The target was a DUF503 domain-containing protein from Clostridia, or possibly one domain of it: MPLMVIGVGRATLRIAGARSLKDKRRVLKSLLTRLHNRFNVAAAEVGLHDRHREAEIGIACVSTAGSHADSILAAILEFLQIQGDIELIDYHTELF

The starting binder was a nanobody (VHH): EVQLVESGGGLVQAGGSLRLSCVASGISFDLGAMAWYRQPPGNERDWVATILKDGTYYADSVKGRFTVSRDNAKNTLYLQMNSLEPEDTATYYCWDNRRRIWGQGTLVTVSS

In silico complex, binder last:
Amino acid sequence: MPLMVIGVGRATLRIAGARSLKDKRRVLKSLLTRLHNRFNVAAAEVGLHDRHREAEIGIACVSTAGSHADSILAAILEFLQIQGDIELIDYHTELF
Amino acid sequence: EVQLVESGGGLVQAGGSLRLSCVASGISFDLGAMAWYRQPPGNERDWVATILKDGTYYADSVKGRFTVSRDNAKNTLYLQMNSLEPEDTATYYCWDNRRRIWGQGTLVTVSS
Repeated sequence: MPLMVIGVGRATLRIAGARSLKDKRRVLKSLLTRLHNRFNVAAAEVGLHDRHREAEIGIACVSTAGSHADSILAAILEFLQIQGDIELIDYHTELF
Repeated sequence: EVQLVESGGGLVQAGGSLRLSCVASGISFDLGAMAWYRQPPGNERDWVATILKDGTYYADSVKGRFTVSRDNAKNTLYLQMNSLEPEDTATYYCWDNRRRIWGQGTLVTVSS
């Protein structure tokens, strides 16, 4: 079987400045654009859709090595933790 | 006033170990993200390690050699640094994601 690794990340975010779901969606759209500009990954809001100050985003990458997928997911964590318009609350990763 | 105070830096020979501490004064730690960064002389501040509620994450350059941990009862974040190399020479800073505050830094010098 050819070696293929799928790296998955799931981040829980707080958006303290959002006063409505519309505000949250504006912040998330901007964040996802910045993420896609920096990393070659799939990413989307995947949970907490009804919460205006919280969001869960899912991230996926493909690699041929587990160490490479882990490196991408760690770089994404560092990227998320320095963004000024969100607070990183939790982060989980898994390789498949 | 809320402050993060790092300690444990110093001079060490290559191959040696140090344990850095970061103590939060004026607050209790909450369960937010905390991180270590380092600034080598004349260079930008680089990410080293992050601890969250349910996990730890490391820059590739330190993975396997450094371990981040914390003791919430003591409001203290730790960085255990093993197998130190001269390239690890830097001022090490602790960072609180929720409050967006930095410590003052502690200098680590690794000699050949």

The site spanned a target helix (D70 to I82), a short loop (Q83 to I86) and the following strand (E87 to T93), with R14 on another strand. Nanobody framework residues Y37, W47 and D60 met the helix, CDR2 bridged helix and strand, and CDR3 reached the loop and the strand's beginning. Numbering runs sequentially along each chain, not by an antibody scheme.

All structures and binding outcomes here were computed by a model, not measured. Each trial was made from, and compared with, the best design so far, called the parent.

## Trial 1: position 54

The first swap was D to S at position 54, in CDR2, where the aspartate lay against target H92 and close to the negative charge of target D90. The variant ranked better and became the parent. Serine hydrogen-bonded to D90 and to the backbone of target Y91. Replacing a repelling charge with a small hydrogen-bond donor probably accounted for the gain.

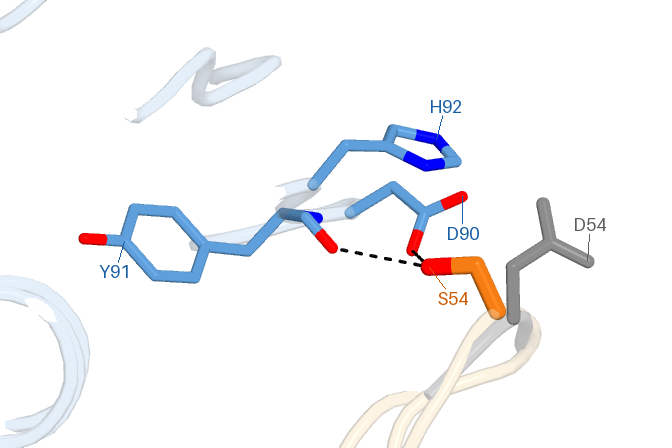
D to S at position 54 beside target D90, Y91 and H92, with the old side chain gray, the new one orange and target residues blue. In every panel, a dashed line is a polar contact in that particular model; the text counts only contacts that most of the models share.

## Trial 2: positions 33 and 57

This trial combined A to M at position 33, in CDR1, with Y to N at position 57, in CDR2. The alanine grazed target L88, while the tyrosine packed against target L77, Y91 and T93 and hydrogen-bonded to the Y91 backbone. The pair scored far below the parent and was dropped. Methionine reached target Q81 and L88, but asparagine kept only L77. Losing the ring looked like the likelier cause, though this trial could not separate the swaps.

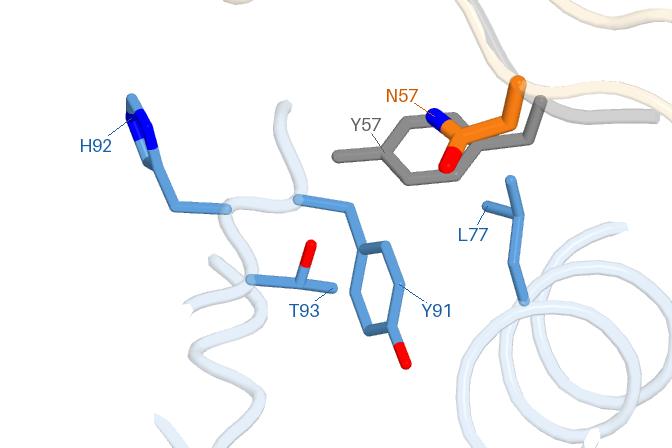
Y to N at position 57, with target L77, Y91, H92 and T93.

## Trial 3: position 57

Next came Y to H at position 57, again replacing the ring that spanned target L77, Y91 and T93. The ranking hardly moved, and the parent stayed. Histidine kept L77, Y91 and the backbone hydrogen bond, although it missed T93 and binder T50 stopped packing against target Q81. A smaller aromatic ring could apparently do most of the tyrosine's job.

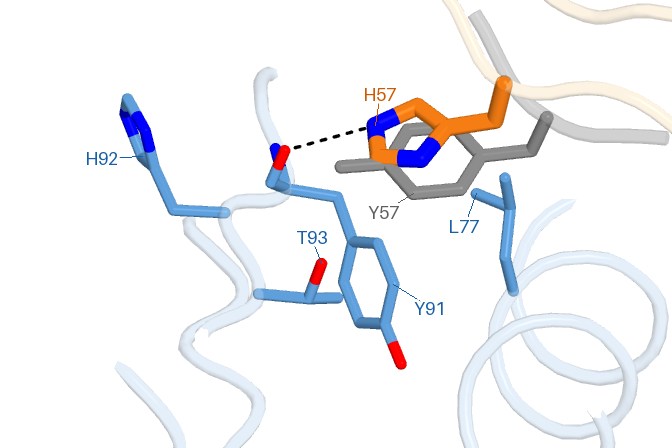
Y to H at position 57, with target L77, Y91, H92 and T93.

## Trial 4: position 50

The swap was T to H at position 50, a CDR2 residue that packed against target L77 and Q81 and hydrogen-bonded to Q81. It was predicted to destabilize the complex severely and was discarded. The model could not place the binder reliably, so there were no new contacts to read. A ring may have been too bulky this close to the helix.

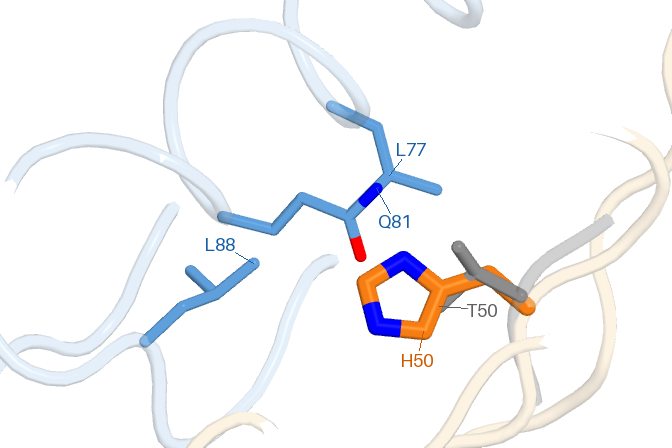
T to H at position 50, with target L77, Q81 and L88.

## Trial 5: positions 35 and 98

A to T at position 35, in CDR1, came with R to H at position 98, in CDR3. The alanine only brushed target Q81; the arginine packed against target E87 and formed a salt bridge with it, despite the nearby positive charge of target R14. The variant ranked far worse and was not kept. No dependable binding arrangement emerged. Histidine, shorter and mostly neutral, would be a poor partner for E87, but crowding by threonine was also possible.

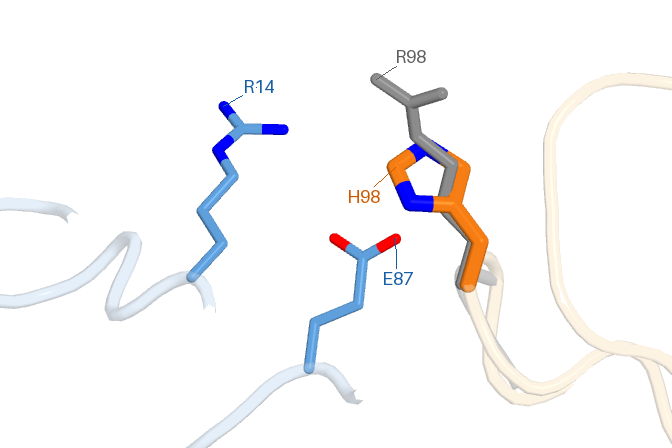
R to H at position 98, laid onto the parent's pose, with target R14 and E87.

## Trial 6: position 57

Here Y to N at position 57 was tested alone, replacing the tyrosine that touched target L77, Y91 and T93. It scored far below the parent, which was retained. Asparagine again reached only L77, losing both the packing and the hydrogen bond on the strand. This swap was therefore sufficient for a large drop like that in trial 2. Together with the histidine result, it suggested that the position needed a ring able to reach Y91.

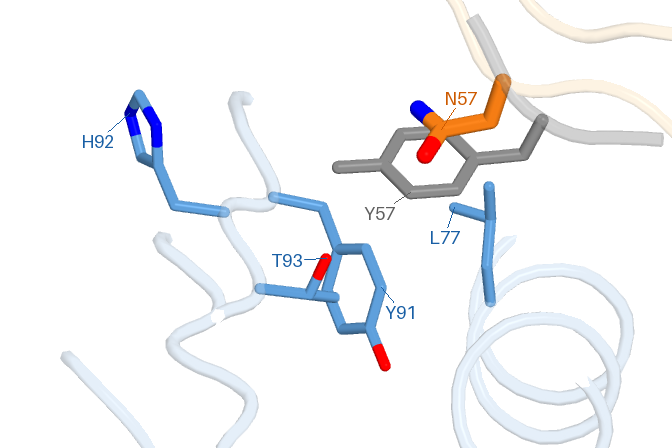
Y to N at position 57 as a single swap, with target L77, Y91, H92 and T93.

## Trial 7: position 100

In CDR3, R to S at position 100 replaced an arginine that lay against target G84 and hydrogen-bonded to the backbone of Q83 and I86. The swap was expected to reduce affinity and was set aside. Serine made no lasting contact. Arginine can donate hydrogen bonds to several backbone carbonyls from the end of a long side chain, and serine was presumably too short to reach the loop.

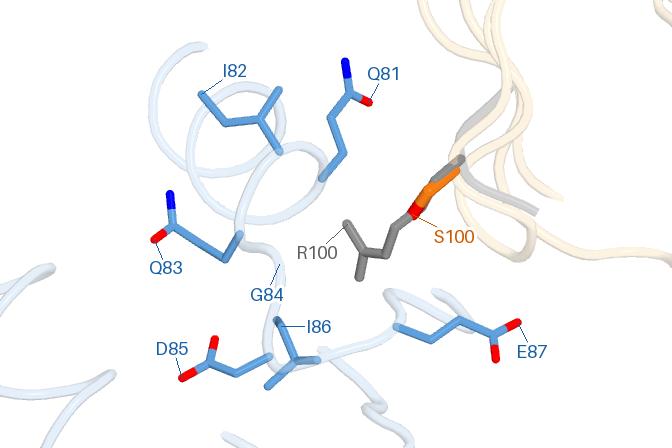
R to S at position 100, with target residues Q81 through E87.

## Trial 8: positions 50 and 97

T to S at position 50 was paired with N to D at position 97, in CDR3. The threonine packed against target L77 and Q81 and hydrogen-bonded to Q81; the asparagine bonded to the backbone of target Q81 and L88. Together they ranked far worse, leaving the parent in place. Serine kept its hydrogen bond but lost the packing, aspartate held only L88, and binder Y37 lost its bond to Q81. The missing methyl group, the missing amide donor or the new charge could each have contributed.

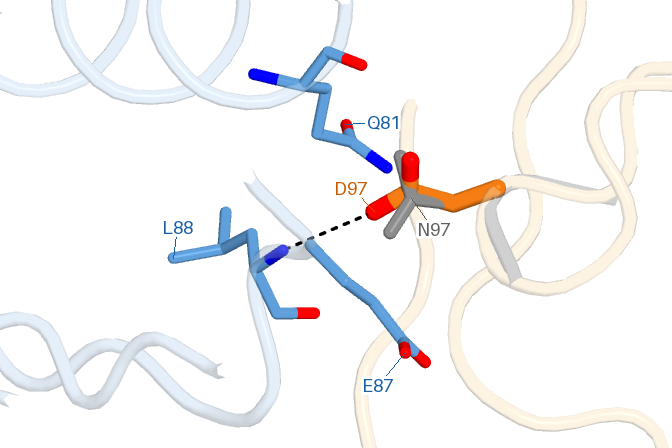
N to D at position 97, with target Q81, E87 and L88.

## Trial 9: position 54

S to E at position 54 exchanged the serine that hydrogen-bonded to target D90 and the Y91 backbone. The variant scored below the parent and went no further. Glutamate rested against target H92 but made neither bond, and binder Y57 lost touch with target T93. As with the original aspartate, an acid seemed less suited to D90 than a hydroxyl in this parent.

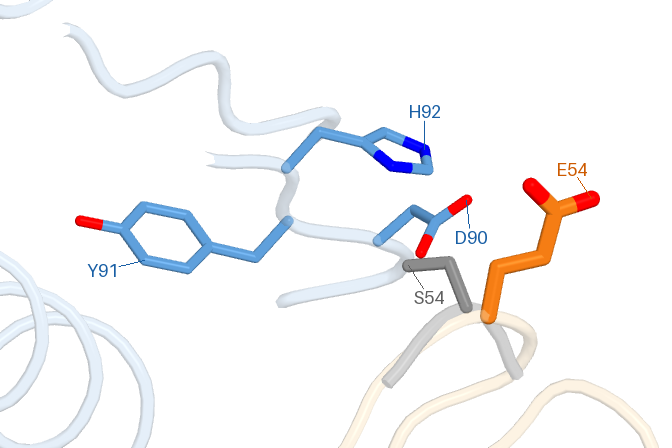
S to E at position 54, with target D90, Y91 and H92.

## Trial 10: position 50

This trial made T to Q at position 50, where threonine sat against target L77 and Q81 and bonded to the latter. A large loss of affinity was predicted, so threonine stayed. As with histidine, the model found no convincing placement. Glutamine can form hydrogen bonds too, so the two results pointed to a lack of room for longer side chains.

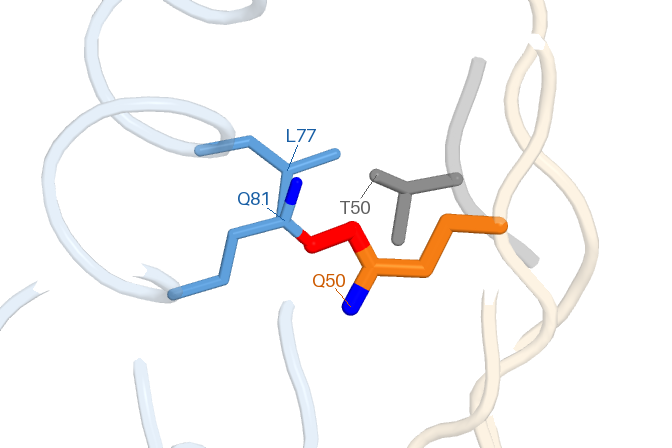
T to Q at position 50, with target L77 and Q81.

## Trial 11: positions 54 and 57

The swaps were S to T at position 54 and Y to W at position 57. Both old residues hydrogen-bonded to the target Y91 backbone; serine also bonded to D90, and tyrosine packed against L77, Y91 and T93. The variant scored level with the parent and was not adopted. Threonine kept the D90 bond and packed against D90 and H92, while tryptophan covered the tyrosine's three partners. Both backbone bonds disappeared, perhaps offset by the added packing.

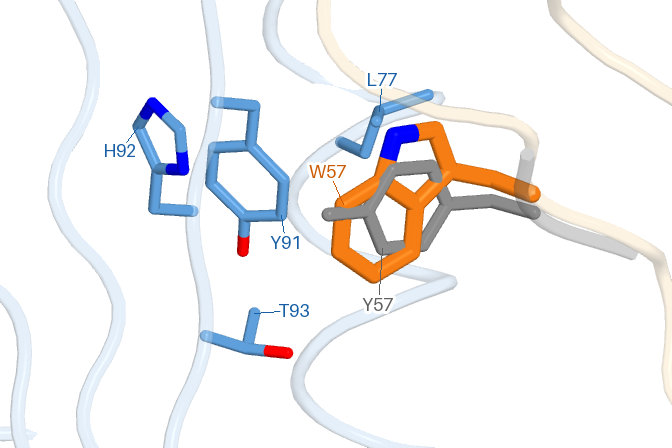
Y to W at position 57, with target L77, Y91, H92 and T93.

## Trial 12: position 97

N to Q at position 97 lengthened the amide that hydrogen-bonded to the backbone of target Q81 and L88. The swap was expected to enhance affinity, and this design became the parent. Glutamine kept the L88 bond and packed against target Q81, E87 and L88. Its extra methylene probably filled the space between helix and strand better, outweighing the lost Q81 bond and the lost contact between binder Y57 and target T93.

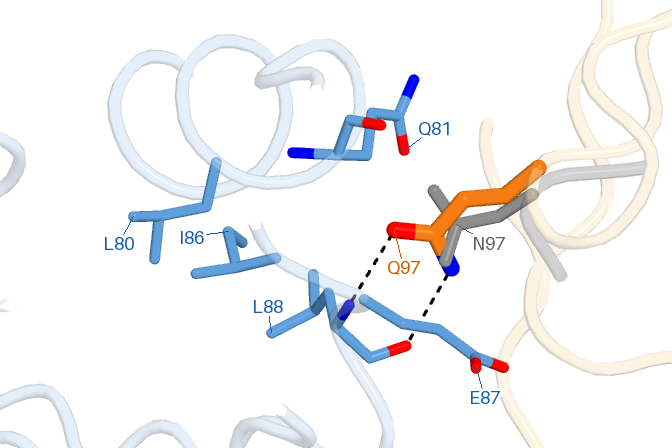
N to Q at position 97, with target L80, Q81, I86, E87 and L88.

## Trial 13: positions 54 and 58

S to E at position 54 was combined with Y to A at position 58, also in CDR2. In this parent the serine bonded to target D90, and the tyrosine just skimmed target A74. The combination ranked worse and was dropped. Glutamate bonded to D90 only through the backbone, and alanine had no stable contact.

Elsewhere, binder A33 and K53 gained backbone bonds to target L88 and I89, and binder W47 gained packing on target L77. In CDR3, however, W95 lost packing on target Q81, Q97 lost packing on L88, and R100 lost its Q83 bond. The binder may have shifted, but neither swap could be singled out.

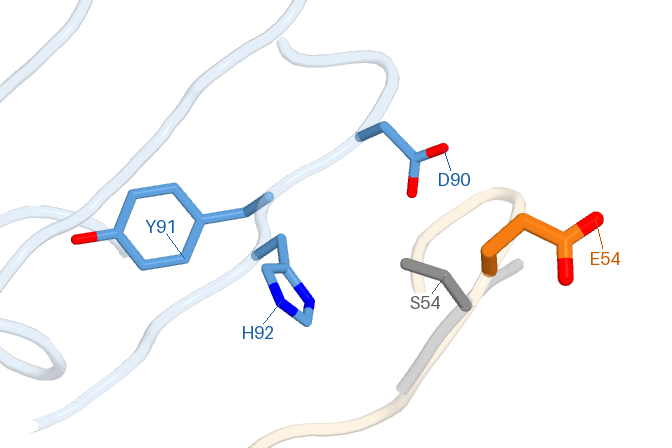
S to E at position 54, with target D90, Y91 and H92.

## Trial 14: position 97

Q to K at position 97 replaced the glutamine that packed against target Q81, E87 and L88 and bonded to the L88 backbone. The result fell far below the parent, so glutamine remained. Lysine still touched Q81 and E87 but left L88, bonding instead to the backbone of target Q81, Q83 and I86. Binder R100 lost its bonds to Q83 and I86 and gained one to G84. Binder Y37 also lost its bond to target E78, though W47 gained contact with L77. The two positive side chains probably competed for the same loop.

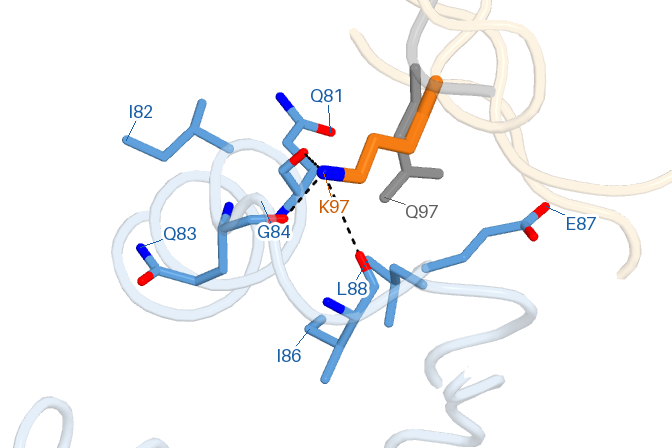
Q to K at position 97, with target Q81 through G84 and I86 through L88.

## Trial 15: positions 52 and 54

Two CDR2 swaps came together, L to N at position 52 and S to D at position 54. The leucine packed against target L88 and Y91, and the serine bonded to target D90. The pair was predicted to destabilize the complex greatly and was discarded. No trustworthy pose was obtained. Asparagine would put a polar group on a hydrophobic patch, and aspartate would restore the repulsion with D90, so both may have mattered.

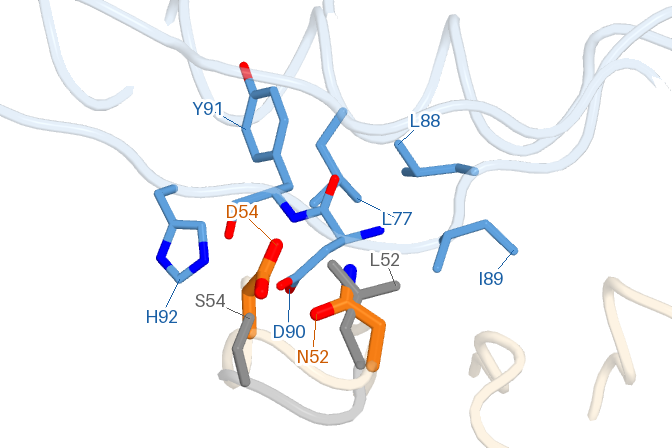
L to N at position 52 and S to D at position 54, laid onto the parent's pose, with target L77 and L88 through H92.

## Trial 16: position 52

L to S at position 52 changed only the leucine resting on target L88 and Y91. It ranked far worse than the parent and was not carried forward. Again the model could not settle on a placement. With serine still at position 54, the loss belonged to position 52, which seemed to need a sizeable nonpolar side chain.

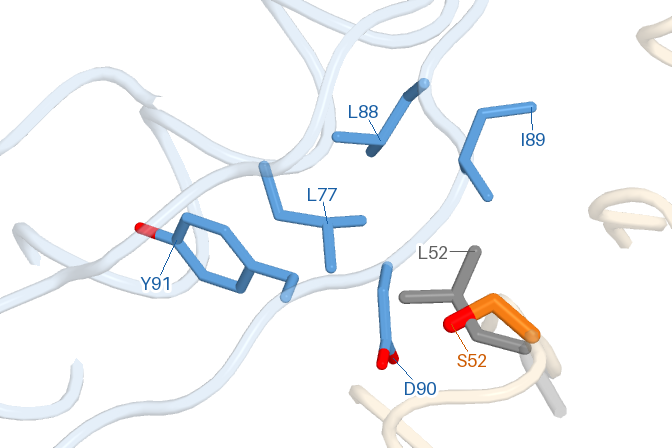
L to S at position 52, laid onto the parent's pose, with target L77 and L88 through Y91.

## Trial 17: positions 33 and 56

A to I at position 33 accompanied T to E at position 56, in CDR2. The alanine made only glancing contact with target L88, and the threonine had no regular partner. The variant scored above the parent and replaced it, carrying both swaps forward. Isoleucine packed against L88, while glutamate still made no consistent contact. Binder Y57 regained target T93 and W95 reached target I82, although L52 lost Y91. Better hydrophobic packing at position 33 was a plausible reason, but neither swap was tested alone.

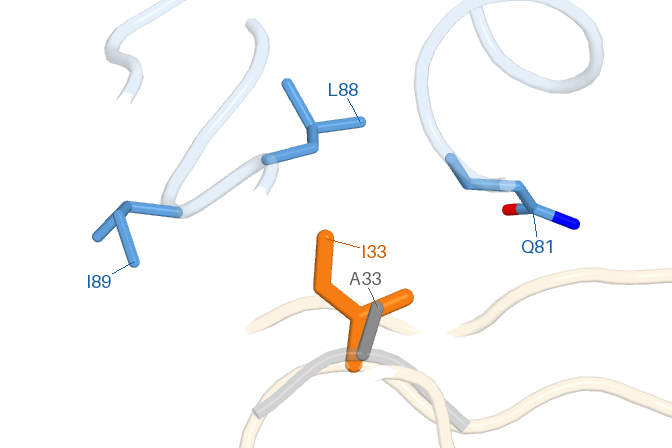
A to I at position 33, with target Q81, L88 and I89.

## Trial 18: position 54

S to E at position 54 was tried on the new parent, whose serine bonded to target D90 and the Y91 backbone. Predicted affinity was essentially unchanged, and serine stayed. Glutamate only brushed target Y91 and H92, while binder L52 recovered its packing on Y91. That recovery may have compensated, though the contacts did not fully explain the difference from trial 9. The cost of an acid here evidently depended on the surrounding design.

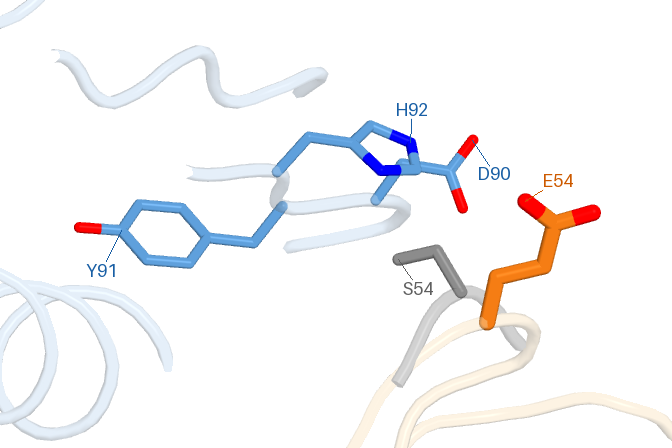
S to E at position 54, with target D90, Y91 and H92.

## Trial 19: position 97

Q to H at position 97 put a ring in place of the glutamine that touched target Q81, E87 and L88 and bonded to the L88 backbone. It ranked worse, and the parent was kept. Histidine retained all those contacts and added a bond to the Q81 backbone. However, binder W95 lost target I82, and binder R98 lost its salt bridge to E87. The rigid ring may have satisfied its own position at its neighbors' expense.

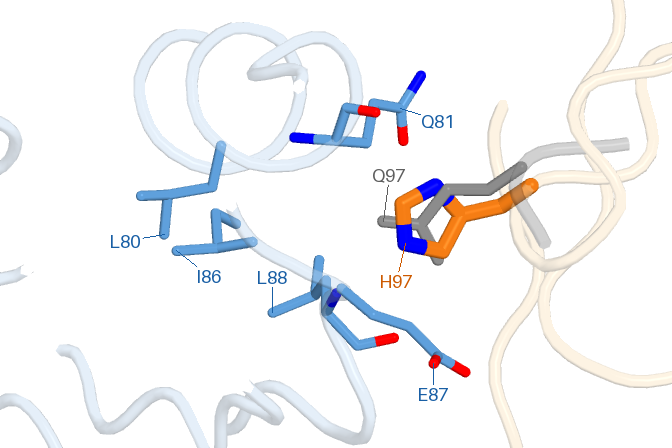
Q to H at position 97, with target L80, Q81, I86, E87 and L88.

## The best design and what the target wants

The best design was the one from trial 17: EVQLVESGGGLVQAGGSLRLSCVASGISFDLGIMAWYRQPPGNERDWVATILKSGEYYADSVKGRFTVSRDNAKNTLYLQMNSLEPEDTATYYCWDQRRRIWGQGTLVTVSS

It carried A to I at position 33, D to S at position 54, T to E at position 56 and N to Q at position 97. It ranked far better than the start, and its interface was predicted with confidence.

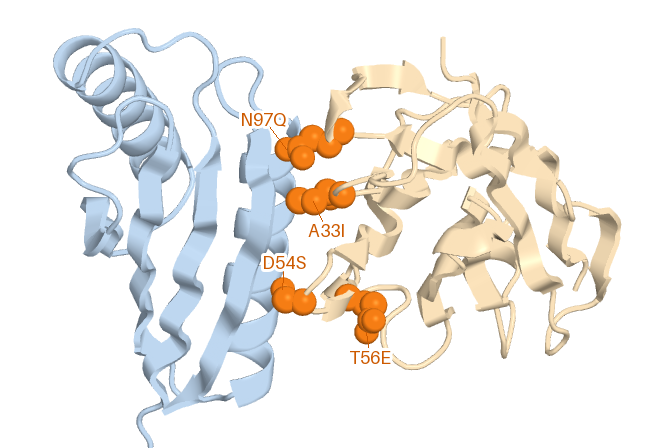
The whole final complex, with the target pale blue, the binder pale orange and side chains that differ from the start as orange spheres.

The predictions favored nonpolar cover for target L77, L88 and Y91. That meant leucine at binder position 52, an aromatic ring at 57 and probably isoleucine at 33, whose benefit was never separated from that of glutamate at 56. Against target L77 and Q81, position 50 did best with a compact threonine. Binder Y37, W47, D60 and W95 also contacted the helix, but were never varied.

Among polar contacts, the predictions favored a small hydroxyl at binder position 54 beside target D90, glutamine at 97 between target Q81 and L88, and arginine at 100 for the loop backbone. Arginine at 98 paired with target E87, although its contribution was not isolated.

They argued against longer side chains at binder position 50, small polar ones at 52, 57 or 100, and lysine or histidine at 97. An acid at 54 was at best neutral. Extra contacts at one position did not ensure better predicted binding when neighboring residues lost theirs.